Scientist: The target is NusG, a bacterial transcription termination and antitermination protein. Its sequence is: MTAQSIDNILSSSEKNVKQWYVVHTASGAEKRIKEDMLRKIAKQNMTHFFEDILIPVFGVSEVKRGKNVKVEKKLMPSYILIKMNMTDKSWHLVKNISGVTGFLGSKTTPKALTESEIQNIFNNLEAEAKEAKNSKLYEVGEIVTVTDGPFETFMGTVEEIDQEKNRLKVSVAIFGKATPIELNFNQVKKND

The starting design is a minibinder with two helices: SEEREEAMRIFRKLFLILQEVYDRKKREGDEEGAREAAELGRELKRNYEEVKEHIERLERARNQ

Co-folded model of the target and the binder:
């Protein structure tokens, strides 16, 4: 790979990657916000920045007044999921939609870290790395319980082990469908 | 059942999206964002269990 190719890869990887983001909204406004967002995206010719706008819902069949009807269950009330290329322009498009509170995570008011807080962060990172390296060996086929992250409390089967990176590929079942996820050794425990 | 397959696709996608967000927030050092993504995962799991139980009831009723 030439130096010119390396520069091109670095430049485009930061500006052209679409990733998922969680957006907090006013309760009950999710559908209107999606519609408003789609209109603004088209009007500002920004279709290339957005891949998907997902309102997390599931249609549950119920009997009402003797008839079968689908009732919409909100799976993540007050949240919309957006797969997008994050830039100042796309951020402002989303943030300025009426009813959008903001993106999940740190607000735009970062606090300066004291030297003690910075040292605590480094100490915790070192302890986590040592703990992962000193953890007992896992075996493929072993059942583990996830202890950290969005899959916390799920049980899964170890499918692959990367001892050098301290990573596991764990398969959890969602309605019987094997769903592989990657975790650190310190994000699971052996299932008792 | 069609309901089970649809639920599988939706919940699988949502949990994987939250995991992607969680992992990115951890790499960025955004511990508040990571914690929020994990909390959303726990809330999503409660809905997952409710929908799972509802679908199981529907399937039992059809098999009788």
């Amino acid at each position: 790979m030439t130096a010119q190719s390396i520069d091109n890869i670095l430049s485009s990887s930061e500006k052209n990657v679409k990733q998922w983001y969680v957006v907090h909204t006013a309760s009950g406004a999710e559908k209107r916000i999606k519609e408003d967002m789609l209109r603004k995206i088209a009007k500002q010719n920004m279709t290339h920045f957005f891949e998907d706008i997902l309102i997390p819902v599931f249609g549950v069949s119920e009997v009402k007044r003797g008839k079968n009807v689908k009732v919409e269950k909100k799976l993540m009330p007050s949240y919309i999921l957006i797969k997008m290329n994050m830039t100042d322009k796309s951020w402002h498009l989303v943030k300025n939609i009426s009813g959008v509170t903001g993106f999940l995570g740190s607000k735009t008011t970062p606090k300066a870290l004291t030297e003690s807080e910075i040292q605590n962060i480094f100490n915790n990172l070192e302890a986590e790395a040592k703990e992962a390296k000193n953890s007992k060996l896992y075996e493929v086929g072993e059942i583990v319980t996830v202890t950290d992250g969005p899959f916390e409390t799920f049980m899964g089967t170890v499918e692959e082990i990367d001892q050098e990176k301290n990573r596991l590929k764990v398969s959890v079942a969602i309605f019987g469908k094997a769903t592989p996820i990657e975790l650190n050794f310190n994000q699971v425990k052996k299932n008792d | 059942s069609e309901e089970r397959e649809e639920a599988m696709r939706i919940f699988r996608k949502l949990f994987l999206i939250l995991q992607e967000v969680y992992d990115r927030k951890k790499r960025e050092g955004d511990e508040e964002g990571a914690r929020e993504a994990a909390e959303l995962g726990r809330e999503l799991k409660r809905n997952y269990e409710e929908v799972k139980e509802h679908i199981e009831r529907l399937e039992r009723a059809r098999n009788q």

Where does it sit?

Colleague: Across target strands and loops bearing Trp20, Phe58, Leu75 and Met76, and against a patch near the target's C-terminus that includes Phe151, Phe154 and Phe175. Every structure and outcome here is computed, not measured.

Scientist: Binder Ile55, in the second helix, rests against target Phe58 and Phe175. Does I55R leave predicted binding unchanged?

Colleague: No, it goes down. Arg55 finds no steady contact. A flexible, charged side chain probably suits those rings less well than a compact hydrophobic one. The start remains the working design.

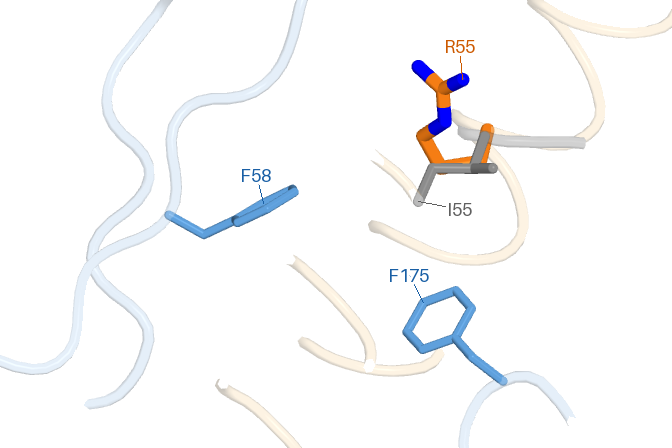
I55R beside target Phe58 and Phe175, with the old side chain gray, the new one orange and target residues blue. Dashes in these pictures mark polar contacts in a single prediction; the text follows the consensus of the predictions, so the two can differ.

Scientist: On the same helix, Tyr48 touches target Phe154, Ile174 and Phe175, and hydrogen-bonds to the backbone of Phe175. Which way does Y48I shift predicted affinity?

Colleague: Downward. Ile48 touches only Phe175. Losing the ring's reach and the hydroxyl's bond is the likely cost.

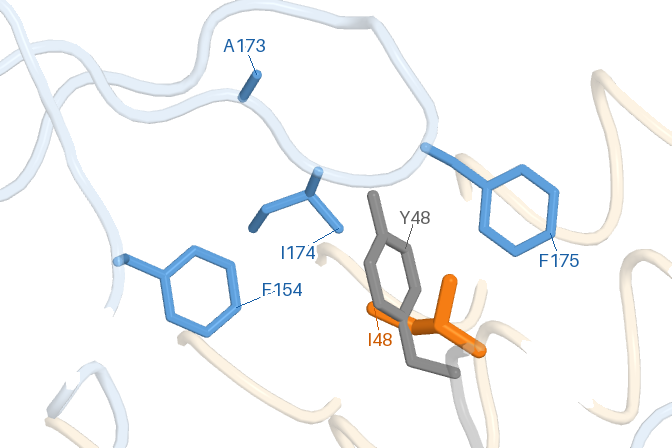
Y48I with target Phe154, Ile174 and Phe175.

Scientist: Binder Leu44 lies against target Leu75. Does L44Y make the binder stickier in the predictions?

Colleague: No, far less sticky. The variant has no reliable placement on the target, so its contacts are unknown. Perhaps tyrosine is too bulky for this spot.

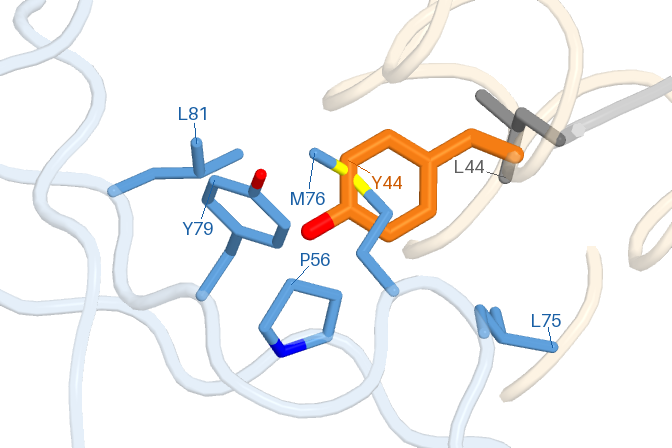
L44Y, overlaid on the earlier pose, with target Leu75, Met76 and Tyr79.

Scientist: Take K13A, K52F and I55M together. Lys13, in the first helix, touches target Trp20 and Leu54 and forms a salt bridge with Asp52. Binder Lys52 touches Phe175, and Ile55 meets Phe58 and Phe175. Is predicted binding unchanged?

Colleague: No, it falls sharply. Ala13 and Phe52 hold no steady contact, and Met55 only grazes target Phe58. The lost salt bridge and packing may both matter, but no single change can be blamed.

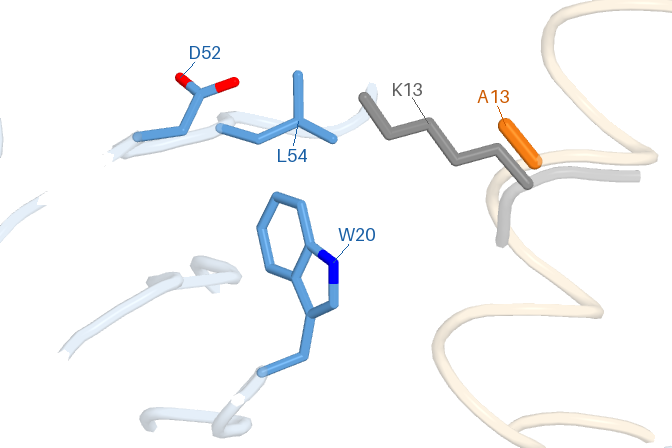
K13A with target Trp20, Asp52 and Leu54.

Scientist: Binder Ala38, in the second helix, touches target Gly149. Predict the direction of affinity for A38G.

Colleague: Neither direction; it is likely about unchanged. Gly38 just brushes target Gly149 and Pro150, so the methyl group apparently adds little. The starting design stays.

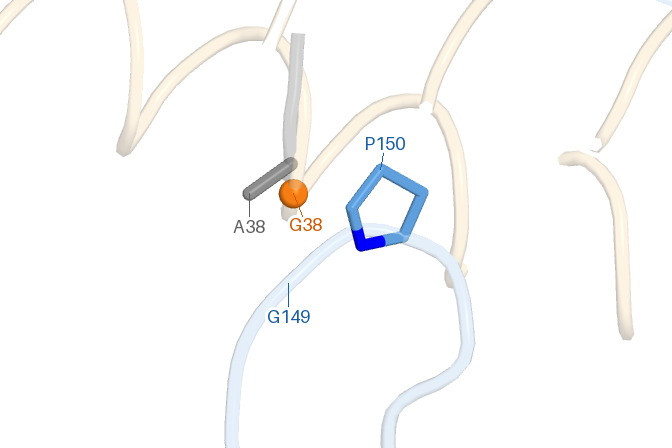
A38G with target Gly149 and Pro150.

Scientist: In the first helix, Phe15 nestles against target Phe151, Phe154 and Ile174. Is F15S expected to be stickier?

Colleague: No, about equally sticky. Ser15 keeps only Phe151, while binder Glu3 and His54 gain hydrogen bonds to target Ser61 and Glu62. Those may compensate, or the ring may matter less than it appears to. The change is not kept.

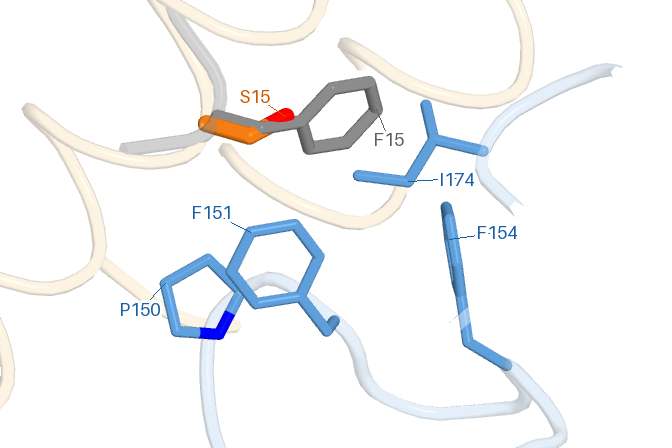
F15S with target Phe151, Phe154 and Ile174.

Scientist: Binder Lys45, in the second helix, hydrogen-bonds to target Thr153 and leans on Phe154. Does K45V leave modelled binding unchanged?

Colleague: No, it drops a long way. Val45 makes no lasting contact, and the pose moves. Valine is short, has no side-chain hydrogen-bond donor and is less suited to helices, any of which could contribute.

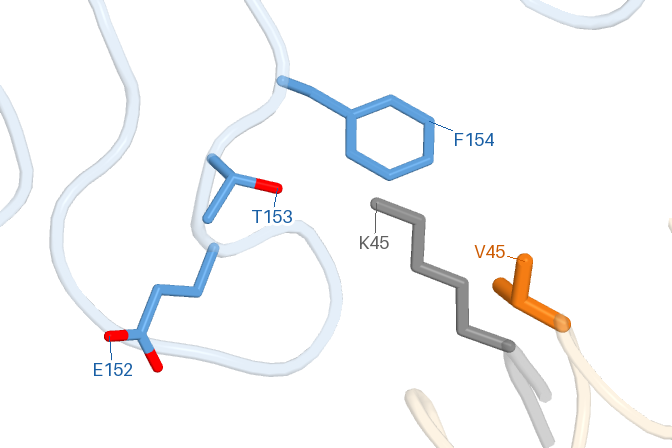
K45V with target Thr153 and Phe154.

Scientist: Now L18I, V21F and A38Y together. In the first helix, Leu18 touches target Met76 and Pro150, and Val21 touches Trp20 and Val22. Ala38 meets target Gly149. Which way does affinity move?

Colleague: Upward, by prediction, and this becomes the working design. Ile18 keeps the same partners. Phe21 lies against target Tyr21, Val22 and Leu104, while Tyr38 keeps Gly149 and adds a hydrogen bond to Glu152. The larger side chains plausibly cover more surface, though the credit belongs to the set.

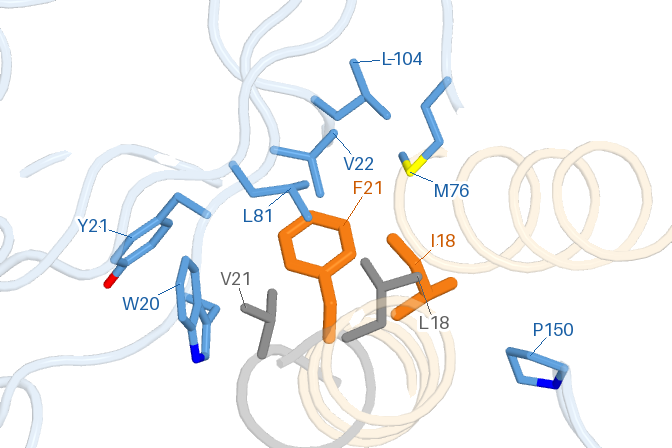
V21F and L18I with target Tyr21, Val22, Met76, Leu104 and Pro150.

Scientist: In this design, binder Phe15 touches target Phe151 and Phe175. Does F15L make it stickier?

Colleague: No, it is predicted to be much less sticky. Leu15 retains only Phe175, the pose shifts, and binder Met8 and Phe11 lose that same ring. Staying hydrophobic is evidently not enough, but the contacts don't establish why.

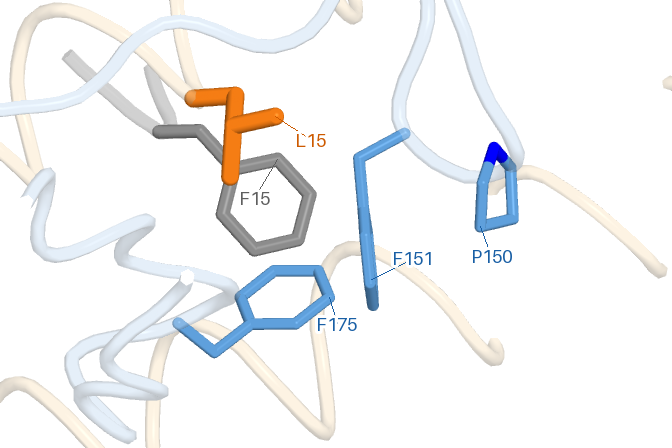
F15L with target Phe151 and Phe175.

Scientist: Next, Q19K with the reversions F21V and Y38A. Binder Gln19 touches target Phe151; Phe21 covers Tyr21, Val22 and Leu104; Tyr38 meets Gly149 and Glu152. Is predicted binding unchanged?

Colleague: No, it goes down steeply. Lys19 reaches target Phe151 and Ile181, Val21 returns to Trp20 and Val22, and Ala38 keeps only Gly149. Binder Lys13 also loses its salt bridge. This fits the aromatics being useful, but the new lysine could be responsible too.

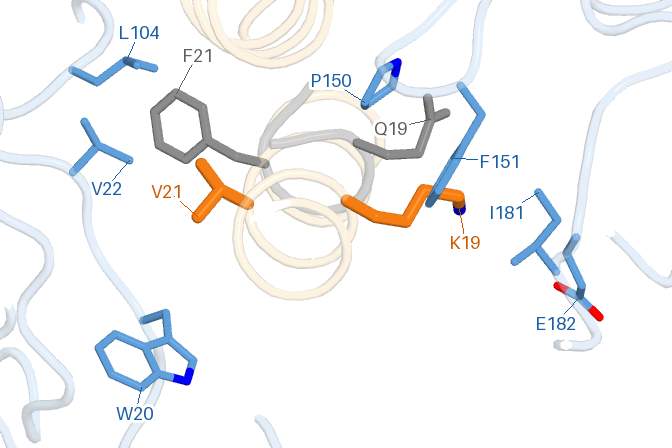
Q19K and F21V with target Trp20, Val22, Phe151 and Ile181.

Scientist: F15Y adds a hydroxyl to the binder ring that touches target Phe151 and Phe175. Predict the shift in affinity.

Colleague: Downward; it likely drops a great deal. Tyr15 keeps both partners, so its own contacts offer no explanation. Farther off, hydrogen bonds from binder Lys25, Glu28 and Asp30 to the target loop at Lys107 and Thr108 disappear, which may matter.

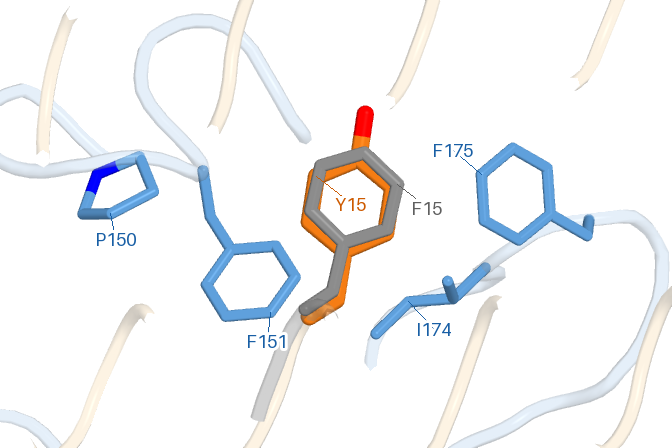
F15Y with target Phe151 and Phe175.

Scientist: F15Q puts a polar amide in place of that ring, next to target Phe151 and Phe175. Is the binder predicted to be stickier?

Colleague: Yes, stickier, and this is now the working design. Gln15 has no steady target contact. Binder Met8 and Phe11 leave Phe175, while Val51 gains target Phe58. Those shifts also accompany leucine, so they don't explain the gain. With serine tolerated in the starting design, a polar, nonaromatic residue may simply suit this position.

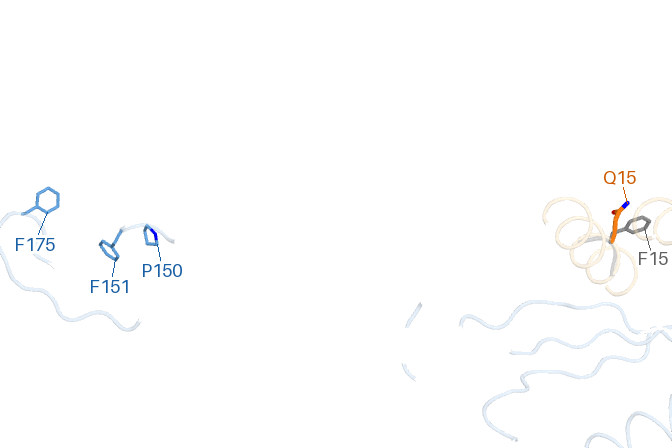
F15Q with target Phe151 and Phe175.

Scientist: Binder Glu43, in the second helix, only skims target Leu75 and Pro77. Does E43D leave predicted binding unchanged?

Colleague: No, it goes down. Asp43 still skims Leu75, but binder Lys25 and Asp30 lose hydrogen bonds to target Thr108 and Lys107. Aspartate is a poorer helix former than glutamate, so the effect may be indirect.

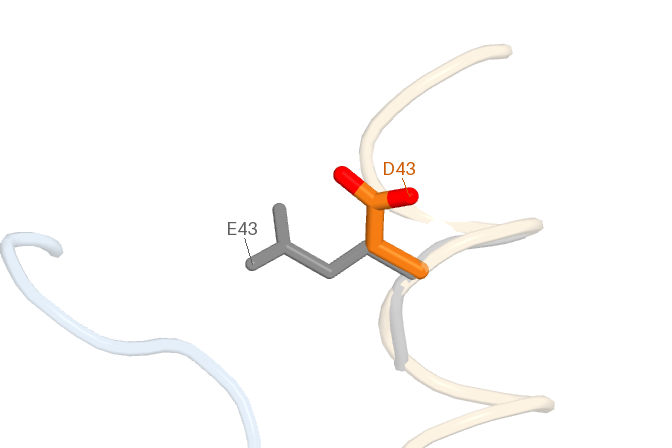
E43D, with the old binder overlaid on the new pose and no target residue near enough to draw.

Scientist: Binder Ile55 now sits against target Phe58 and Val60. Which way does I55L shift expected affinity?

Colleague: Downward. Leu55 has the same partners, so the contacts don't account for it. Isoleucine's branching near the backbone may give a closer fit.

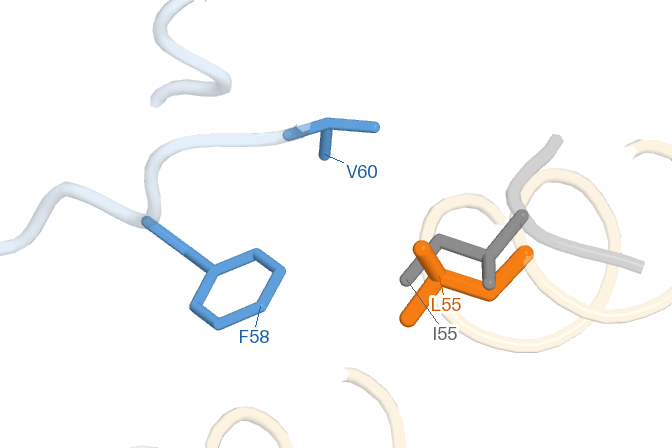
I55L with target Phe58 and Val60.

Scientist: Consider I10Y, F21I and R62E together. Binder Ile10 touches target Phe58, Phe21 covers Tyr21, Val22 and Leu104, and Arg62, near the binder's end, has no steady partner. Is this variant stickier?

Colleague: No, less sticky by prediction. Tyr10 spreads over target Pro56, Val57, Phe58 and Leu75, and hydrogen-bonds to the Val57 backbone. Ile21 touches Trp20 and Tyr21, and binder Glu62 stays free. The pose moves, and bonds to target Ser106 and Thr108 vanish. Those losses may outweigh the new packing, but the changes can't be judged separately.

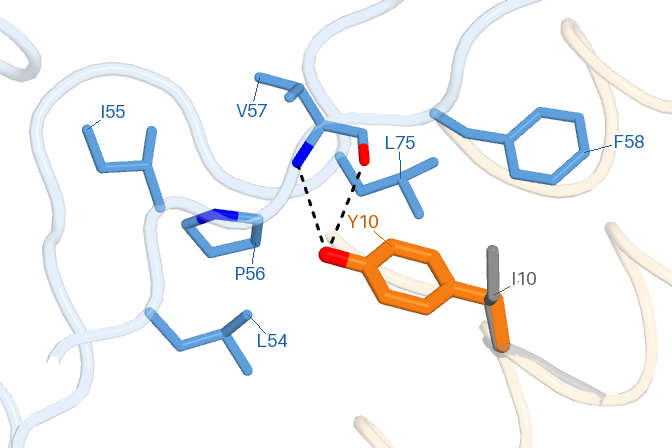
I10Y, with the old binder overlaid on the new pose, beside target Pro56, Val57, Phe58 and Leu75.

Scientist: So which design is best overall?

Colleague: The one carrying F15Q, L18I, V21F and A38Y, predicted to bind better than the start, with a confidently modelled interface: SEEREEAMRIFRKLQLIIQEFYDRKKREGDEEGAREAYELGRELKRNYEEVKEHIERLERARNQ

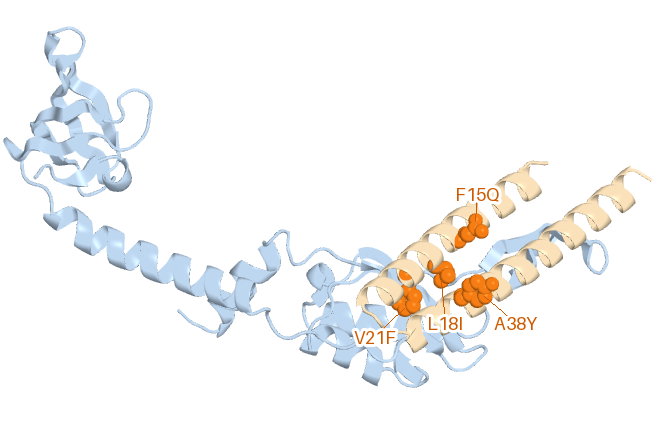
The final complex, with the target pale blue, the binder pale orange and side chains that differ from the start as orange spheres.

Scientist: What does this target want from a binder?

Colleague: The predictions favor hydrophobic cover over its strands and neighboring loops. Binder Ile10, Val51 and Ile55 gather around target Phe58. Binder Leu14, Ile18, Leu40 and Leu44 cover target Leu75 and Met76, and Ile17 meets Trp20. An aromatic at binder position 21 reaches target Tyr21, Val22 and Leu104, though it is never tested alone.

Polar groups hold the edges. Binder Lys25, Glu28, Asp30 and Glu36 hydrogen-bond to the target loop from Gly105 to Thr108, while Glu3 and His54 bond to Ser61 and Glu62.

At binder position 15, the predictions favor glutamine over phenylalanine, and strongly disfavor leucine and tyrosine. They also argue against tyrosine at 44, aspartate at 43 and replacing Ile55. Lys45 and Tyr48 are worth keeping on the evidence of the starting design, although the target's C-terminal patch, which they touch there, has no steady part in the final interface.